# Side-chain swaps in a nanobody against UPF0102 protein E2O90_08410

Target, UPF0102 protein E2O90_08410 from Alphaproteobacteria (possibly one domain of it): MTGRGTHGDRRRQARGRGRRAEALAALFLVCKGYRIVERSFRTRGGEIDIVALRGKTLAMVEVKYRARKADAAWSITPAQRRRIALCARGFIAAHPRFAGHYIRFDAVLMAPWRPPTHLRDAWRC

Starting binder, a 124-residue nanobody (VHH): QVQLVESVGGLVQPGDSLRLSCAASGPNFDDIIMAWFRQVPGKEREFVSHIRPGGFVLYADSVEGRFTISRDSAKRTVYLQMNTLAPEDTAAYYCAADDYGEEYARDDEEYDSWGQGTLVTVSS

A model of the two together, with the target as the first chain:
Amino acid sequence: MTGRGTHGDRRRQARGRGRRAEALAALFLVCKGYRIVERSFRTRGGEIDIVALRGKTLAMVEVKYRARKADAAWSITPAQRRRIALCARGFIAAHPRFAGHYIRFDAVLMAPWRPPTHLRDAWRC
Amino acid sequence: QVQLVESVGGLVQPGDSLRLSCAASGPNFDDIIMAWFRQVPGKEREFVSHIRPGGFVLYADSVEGRFTISRDSAKRTVYLQMNTLAPEDTAAYYCAADDYGEEYARDDEEYDSWGQGTLVTVSS
């Protein structure tokens, strides 16, 4: 019984950390001169954590949070990349004003022991 | 600047594995981005993999699932474990390093230190 409650509490804590990390990532991007166009944009096939604009570049940003230093290498999986790309197509279809913009796929890497890292052009579709 | 020395490559059969290493000299090994690129003669150099401080990794689509990049800070060395090698993996492999934090990791022009390259040949 306690194991189920403990497991459910860990999931809620993980979601809470993810939401806070996304909010901090958005603030970090604003401080770098980006305007946040959308957060948590969802379609049937996926979700984009942050859509950010600077100049003619529309950045589709994945926020990655690493809770512990000791864990193995971390990355953005091919499945996540495909879902984000599909979702980005949906975003452009829903916002034709951006049809002429350059689309870039970025990551913001978050960890409690270091400043955020903005990796531009982290993958291509 | 960081000086980079790659291990000797090799001639292997399809399906074989090979591990490349790249020893780095210079300060601040733990704060640099390390990467692997490869080049077939007559073609442009292409991105293979990178590893950042803190352990975030990227792979080219063509190698993901087969290649693994890792870092050993005590030995000041980055590794590329190449499994399930195919003739298409035949190339000169280059180790690269960059000490800037927010870079275009896939672009070879963003790296300021390079190894001499090592040849990996996968027979057909």
């Amino acid at each position: 019984m306690t194991g189920r409650g403990t497991h459910g509490d860990r999931r809620r804590q993980a979601r809470g950390r993810g939401r806070r990390a996304e909010a901090l990532a958005a603030l970090f991007l604003v401080c770098k001169g980006y305007r946040i166009v959308e957060r948590s944009f969802r379609t049937r096939g996926g979700e984009i954590d942050i859509v950010a604009l600077r100049g003619k570049t529309l950045a589709m940003v994945e926020v990655k949070y690493r809770a512990r230093k000791a864990d193995a290498a971390w990355s953005i999986t091919p499945a996540q990349r495909r879902r984000i790309a599909l979702c980005a197509r949906g975003f452009i279809a829903a916002h034709p004003r951006f049809a002429g913009h350059y689309i870039r796929f970025d990551a913001v890497l978050m960890a409690p022991w270091r400043p955020p890292t903005h990796l531009r052009d982290a993958w291509r579709c | 600047q960081v000086q980079l020395v790659e291990s000797v490559g090799g001639l292997v059969q399809p399906g074989d594995s090979l591990r490349l290493s790249c020893a780095a000299s210079g300060p601040n090994f733990d704060d640099i981005i390390m990467a692997w690129f490869r080049q077939v003669p007559g073609k442009e150099r292409e991105f293979v993999s990178h590893i950042r401080p803190g352990g975030f990794v990227l792979y080219a689509d063509s190698v993901e699932g087969r290649f693994t990049i890792s870092r050993d800070s005590a030995k000041r060395t980055v590794y590329l474990q190449m499994n399930t090698l195919a003739p298409e993996d035949t190339a000169a492999y280059y180790c690269a390093a960059d000490d800037y934090g927010e870079e275009y990791a896939r672009d070879d022009e963003e790296y300021d230190s390079w190894g001499q390259g090592t040849l990996v040949t996968v027979s057909s």

The site combined a target loop around Trp74, strand residues including Leu109 and His118 to Arg120, and the loop just beyond them. The binder's CDR2 formed backbone hydrogen bonds with target Trp74 and lay against Leu109 and Leu119. Its CDR3 met target His118 and Arg120 to Ala122, while acidic framework residues paired with target Arg81.

All structures and binding effects here were computed, and none was measured. Each round altered the best design so far, called the template. Residues are numbered sequentially along each chain, without an antibody numbering scheme.

## Round 1: p.Phe56Tyr

Binder Phe56, in CDR2, rested against target Trp74, Ser75, Ile76, Leu109 and Leu119. The swap p.Phe56Tyr added a hydroxyl to its ring. The predicted consequence for complex formation was a large loss, and the template stayed.

The variant could not be placed reliably on the target. A likely reason was that this mostly nonpolar pocket offered the hydroxyl too little room or no suitable partner.

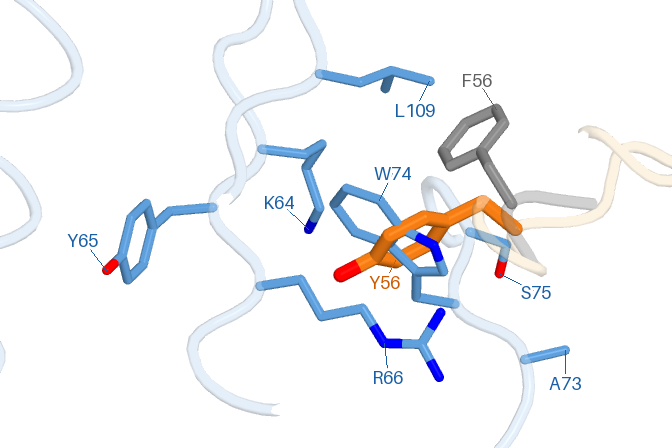
The p.Phe56Tyr variant laid onto the template's pose near target Trp74, Ser75 and Leu109, with the old side chain gray, the new one orange and target residues blue. Throughout, dashed lines are the polar contacts of just the one model drawn; a bond that most other predictions lack is treated as absent in the text.

## Round 2: p.Leu58Ala

Binder Leu58, also in CDR2, leaned on target Ala122. Our model estimated that p.Leu58Ala diminished binding, so the swap was dropped.

No dependable binding arrangement emerged. Alanine's lone methyl was probably too short to preserve the nonpolar contact.

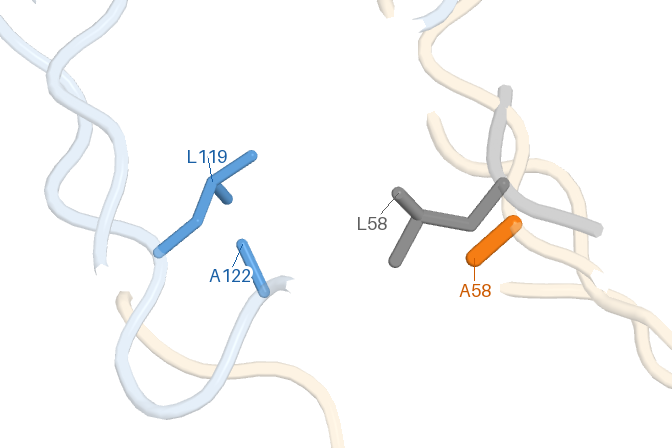
The p.Leu58Ala swap beside target Leu119 and Ala122.

## Round 3: p.Arg52His

Binder Arg52, in CDR2, lay against target Leu119. With p.Arg52His, binding was expected to increase, and this variant became the template.

His52 touched target Leu109, Arg114 and Thr117, and hydrogen-bonded to Thr117. A compact, mostly neutral ring plausibly suited this mix of polar and nonpolar neighbours. It may also have helped to remove a positive charge facing an arginine-rich surface.

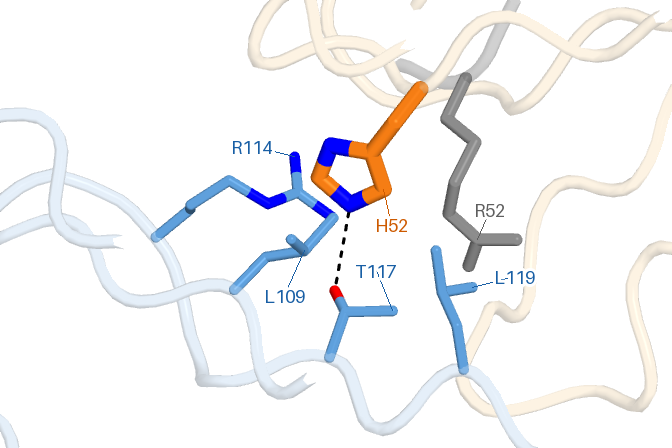
The p.Arg52His swap among target Leu109, Arg114, Thr117 and Leu119.

## Round 4: p.Phe56Leu and p.Tyr104Phe

Binder Phe56 now touched target Lys64 as well as its earlier partners, and Tyr104, in CDR3, lay on target Arg120 and Asp121. Should the binder carry both p.Phe56Leu and p.Tyr104Phe, its affinity was predicted to hold about steady. Neither was kept.

Leu56 retained target Trp74, Ser75 and Leu109 but no longer reached Lys64, Ile76 or Leu119, and binder His52 lost target Arg114. Phe104 kept the tyrosine's partners. Both replacements seemed tolerable, although a joint test could hide opposing effects.

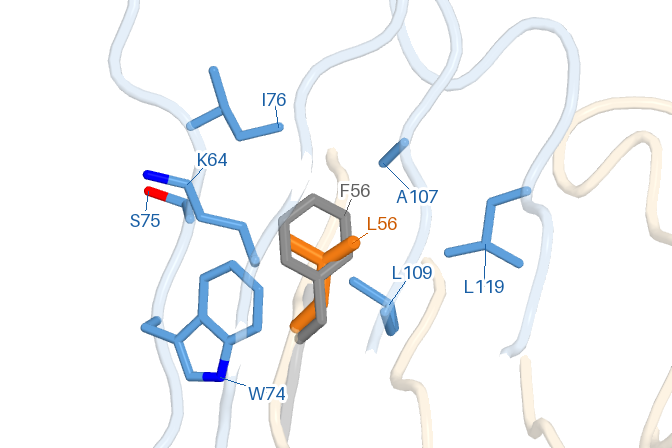
The p.Phe56Leu swap with target Trp74, Ser75, Ile76, Leu109 and Leu119.

## Round 5: p.Phe56Tyr

The swap p.Phe56Tyr was now made alongside binder His52, where the phenylalanine touched target Lys64, Trp74, Ser75, Ile76, Leu109 and Leu119. Predicted binding was far worse than that of the template, which was retained.

Again the complex had no trustworthy geometry. The change at binder position 52 had apparently not made the pocket any more hospitable to a hydroxyl.

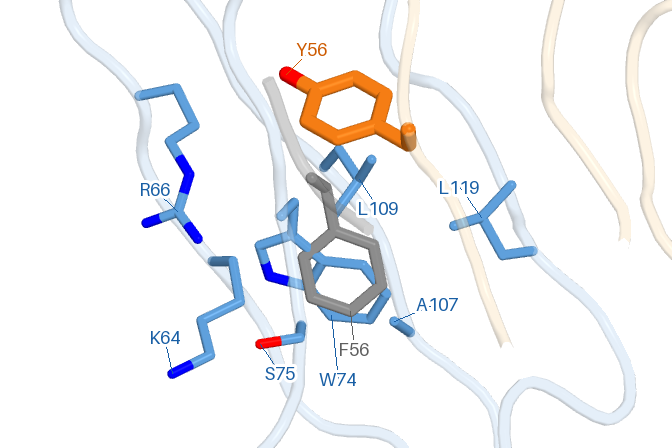
The p.Phe56Tyr swap near target Lys64, Arg66, Trp74 and Leu109.

## Round 6: p.Phe56Met

Next, p.Phe56Met put a flexible, nonpolar chain in place of the same ring between target Trp74 and the two leucines. The computed effect on complex formation was negligible, and the template stood.

Met56 contacted target Trp74, Ile76, Ala107, Leu109 and Leu119. Binder Glu102 gained contact with target Lys32 and binder Arg106 bonded to the backbone of target Asp121, while binder His52 lost target Arg114. The pocket seemed to need nonpolar bulk more than an aromatic ring.

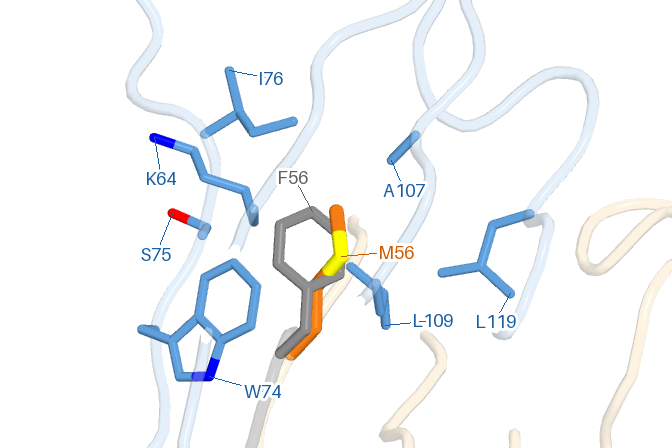
The p.Phe56Met swap among target Trp74, Ile76, Ala107, Leu109 and Leu119.

## Round 7: p.Glu103Ile and p.Tyr104Asn

In CDR3, binder Glu103 shared a backbone hydrogen bond with target Arg120, and Tyr104 lay against target Arg120 and Asp121. Our model estimated that p.Glu103Ile with p.Tyr104Asn boosted binding. Both entered the template.

Ile103 bonded through its backbone to target His118 as well as Arg120, while Asn104 touched only Arg120. Binder Gly101 also paired with the His118 backbone, Glu102 met target Lys32, and Asp30 formed a salt bridge with target Lys69. Isoleucine favors extended backbones, which may have helped CDR3 align with the target strand, but neither swap could be credited separately.

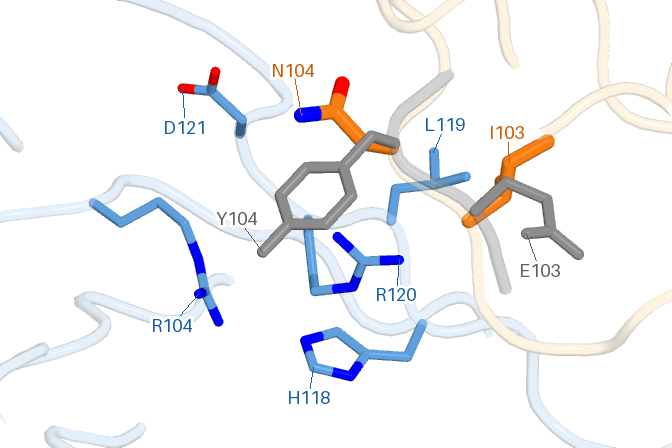
The p.Glu103Ile and p.Tyr104Asn swaps along target His118, Leu119, Arg120 and Asp121.

## Round 8: p.Glu110Arg

Binder Glu110, in CDR3, formed a salt bridge with target Arg120, and p.Glu110Arg reversed its charge. Binding was expected to decrease sharply relative to the template, and the swap was discarded.

Arg110 sat close to target Arg120, so repulsion probably replaced attraction. Binder Asn104 shifted from target Arg120 to Asp121, and the bonds from binder Ile103 to target His118 and binder Asp30 to target Lys69 disappeared. A new hydrogen bond from the binder's Gly54 backbone to target Arg66 evidently did not compensate.

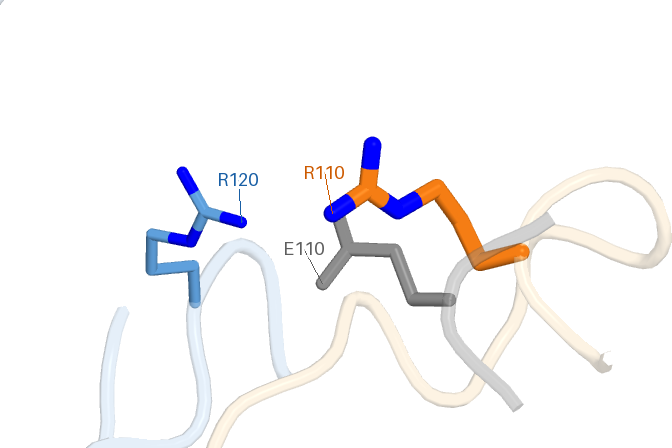
The p.Glu110Arg swap beside target Arg120.

## Round 9: p.Phe56Asn

Binder Phe56 still sat among target Trp74, Ser75, Ile76, Leu109 and Leu119. With p.Phe56Asn in the binder, affinity was predicted to fall steeply, so phenylalanine stayed.

The model found no convincing placement. A small polar amide would fill the pocket poorly and be costly to take out of water. Together with tyrosine, this suggested that polar groups were unwelcome here.

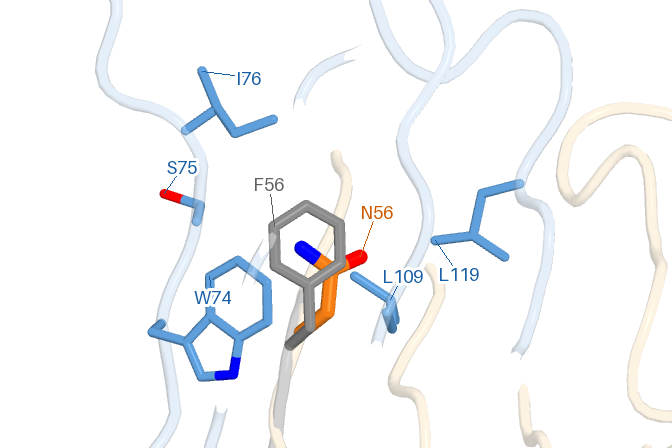
The p.Phe56Asn swap near target Trp74, Ser75, Ile76, Leu109 and Leu119.

## Round 10: p.Ala105Val

Binder Ala105, in CDR3, only grazed target Arg120. Modelled binding after p.Ala105Val was better than that of the template, and the swap was carried forward.

Val105 nestled against target Leu119 and made a backbone hydrogen bond with Arg120. Binder Arg106 gained contact with target Asp121 and Arg124, and binder Phe56 with target Ala107. Valine probably both covered the leucine and steadied the extended backbone needed for pairing.

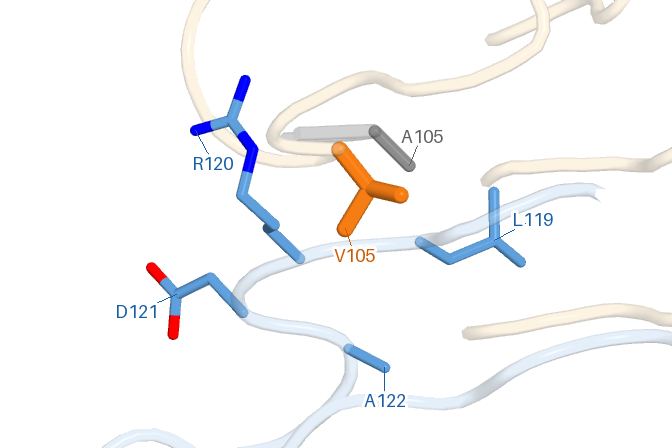
The p.Ala105Val swap beside target Leu119, Arg120, Asp121 and Ala122.

## Round 11: p.Glu102Asp

Binder Glu102 lay against target Lys32, His118 and Arg120, forming salt bridges with the lysine and arginine and a hydrogen bond with the histidine. For p.Glu102Asp, the predicted consequence was a gain in binding, and the template was updated.

Asp102 kept both salt bridges and still touched Lys32 and His118, but lost the hydrogen bond and the close fit against Arg120. These contacts did not explain the gain. Possibly the shorter acid gave up less flexibility to form the same charge pairs.

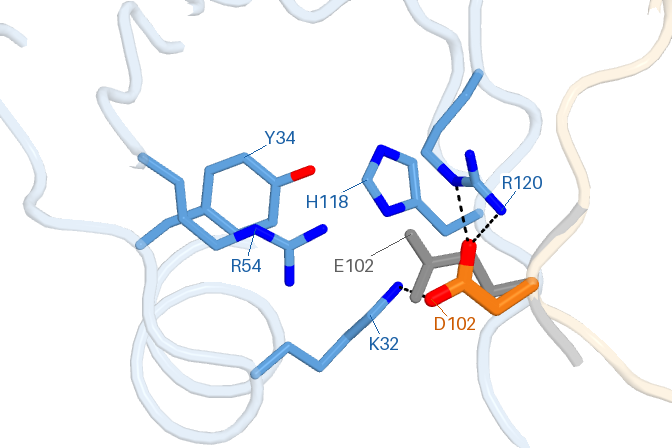
The p.Glu102Asp swap among target Lys32, His118 and Arg120.

## Round 12: p.Phe56Leu

This round tested p.Phe56Leu alone, with binder Phe56 touching target Trp74, Ser75, Ile76, Ala107, Leu109 and Leu119. Our model estimated that binding hardly changed, and the swap was not adopted.

Leu56 reached only Trp74, Ser75 and Leu109, and binder Asp102 stopped resting on target His118. As with methionine, a sizeable nonpolar side chain appeared sufficient.

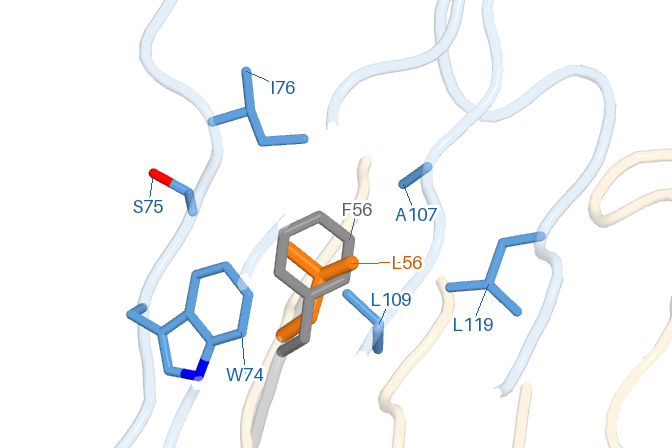
The p.Phe56Leu swap with target Trp74, Ser75, Ala107, Leu109 and Leu119.

## Round 13: p.Asp98Thr

Binder Asp98, in CDR3, had no persistent contact with the target. With p.Asp98Thr, binding was expected to stay roughly level, and the template was unchanged.

Thr98 likewise stayed clear of the target, although binder Ile103 gained contact with target Leu119. This charge probably lay too far from the interface to matter much.

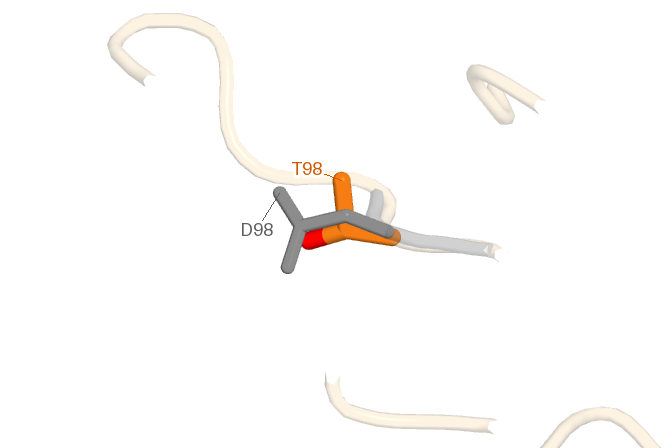
The p.Asp98Thr swap, with no target residue close enough to be drawn.

## Round 14: p.Asn104Gly

Binder Asn104 rested on target Arg120. If p.Asn104Gly removed that side chain, predicted affinity held about steady. Asparagine was retained.

Gly104 merely brushed Arg120, which suggested that the asparagine's contact had contributed little.

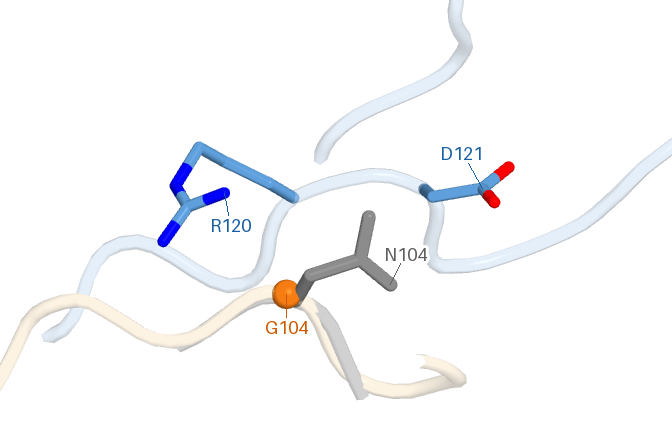
The p.Asn104Gly swap near target Arg120 and Asp121.

## Round 15: p.Gly54Ser and p.Phe56Leu

In CDR2, binder Gly54 hydrogen-bonded through its backbone to target Trp74, and Phe56 filled the adjoining pocket. Computed binding after p.Gly54Ser with p.Phe56Leu was better than that of the template, and both were kept.

Ser54 preserved the backbone bond, and Leu56 touched target Trp74, Ser75 and Leu109. Binder Pro53 gained a backbone bond with target Ala70, while in CDR1 Asp31 formed a salt bridge with target Arg68 and Asp30 settled against target Lys69. Binder His50 lost target Leu119, and binder Asp102 lost target His118.

Leucine alone had made little difference on this template, so the predicted gain pointed to serine, at least in leucine's company. Its side chain had no evident partner, but it may have restrained CDR2 in a shape that suited the target loop.

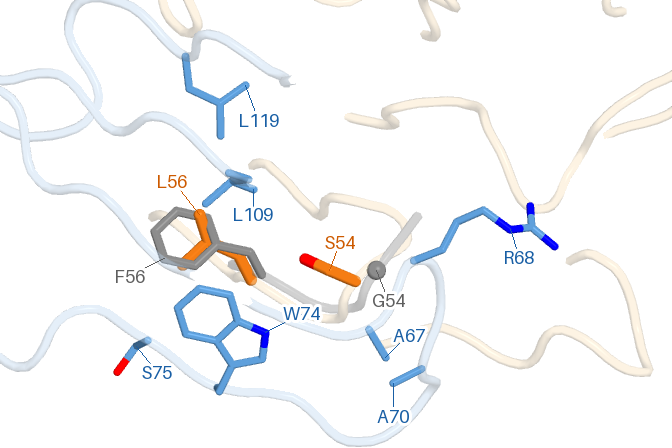
The p.Gly54Ser and p.Phe56Leu swaps near target Arg68, Ala70, Trp74 and Leu109.

## The resulting design

The best design came from round 15 and carried p.Arg52His, p.Gly54Ser, p.Phe56Leu, p.Glu102Asp, p.Glu103Ile, p.Tyr104Asn and p.Ala105Val. It was predicted to bind far better than the starting nanobody, with a confidently modelled interface.

Its sequence: QVQLVESVGGLVQPGDSLRLSCAASGPNFDDIIMAWFRQVPGKEREFVSHIHPSGLVLYADSVEGRFTISRDSAKRTVYLQMNTLAPEDTAAYYCAADDYGDINVRDDEEYDSWGQGTLVTVSS

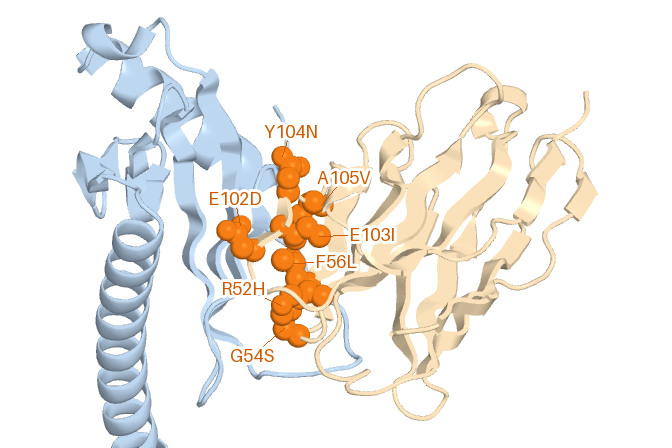
The whole final complex, with the target pale blue, the binder pale orange and side chains that differ from the start as orange spheres.

## What this target wants from a binder

The predictions favored backbone pairing at two places: CDR2 along target Ala70 and Trp74, and CDR3 along target His118 to Arg120. In CDR2, they favored histidine at binder position 52, serine at 54 (tested only with Leu56), and leucine over alanine at 58. Position 56 called for a sizeable nonpolar residue, with phenylalanine, leucine and methionine about equal.

In CDR3, they favored valine at 105 against target Leu119, and Ile103 and Asn104 as a pair, although the side chain at 104 seemed dispensable. The target's positive charges were best met by acids, with aspartate at binder position 102 facing Lys32 and Arg120, and glutamate at 110 facing Arg120. Binder Asp30, Asp31 and Glu64 also formed salt bridges in the final model, but were never varied.

Above all, the predictions argued against polar groups at binder position 56 and against a positive charge at 110, next to target Arg120.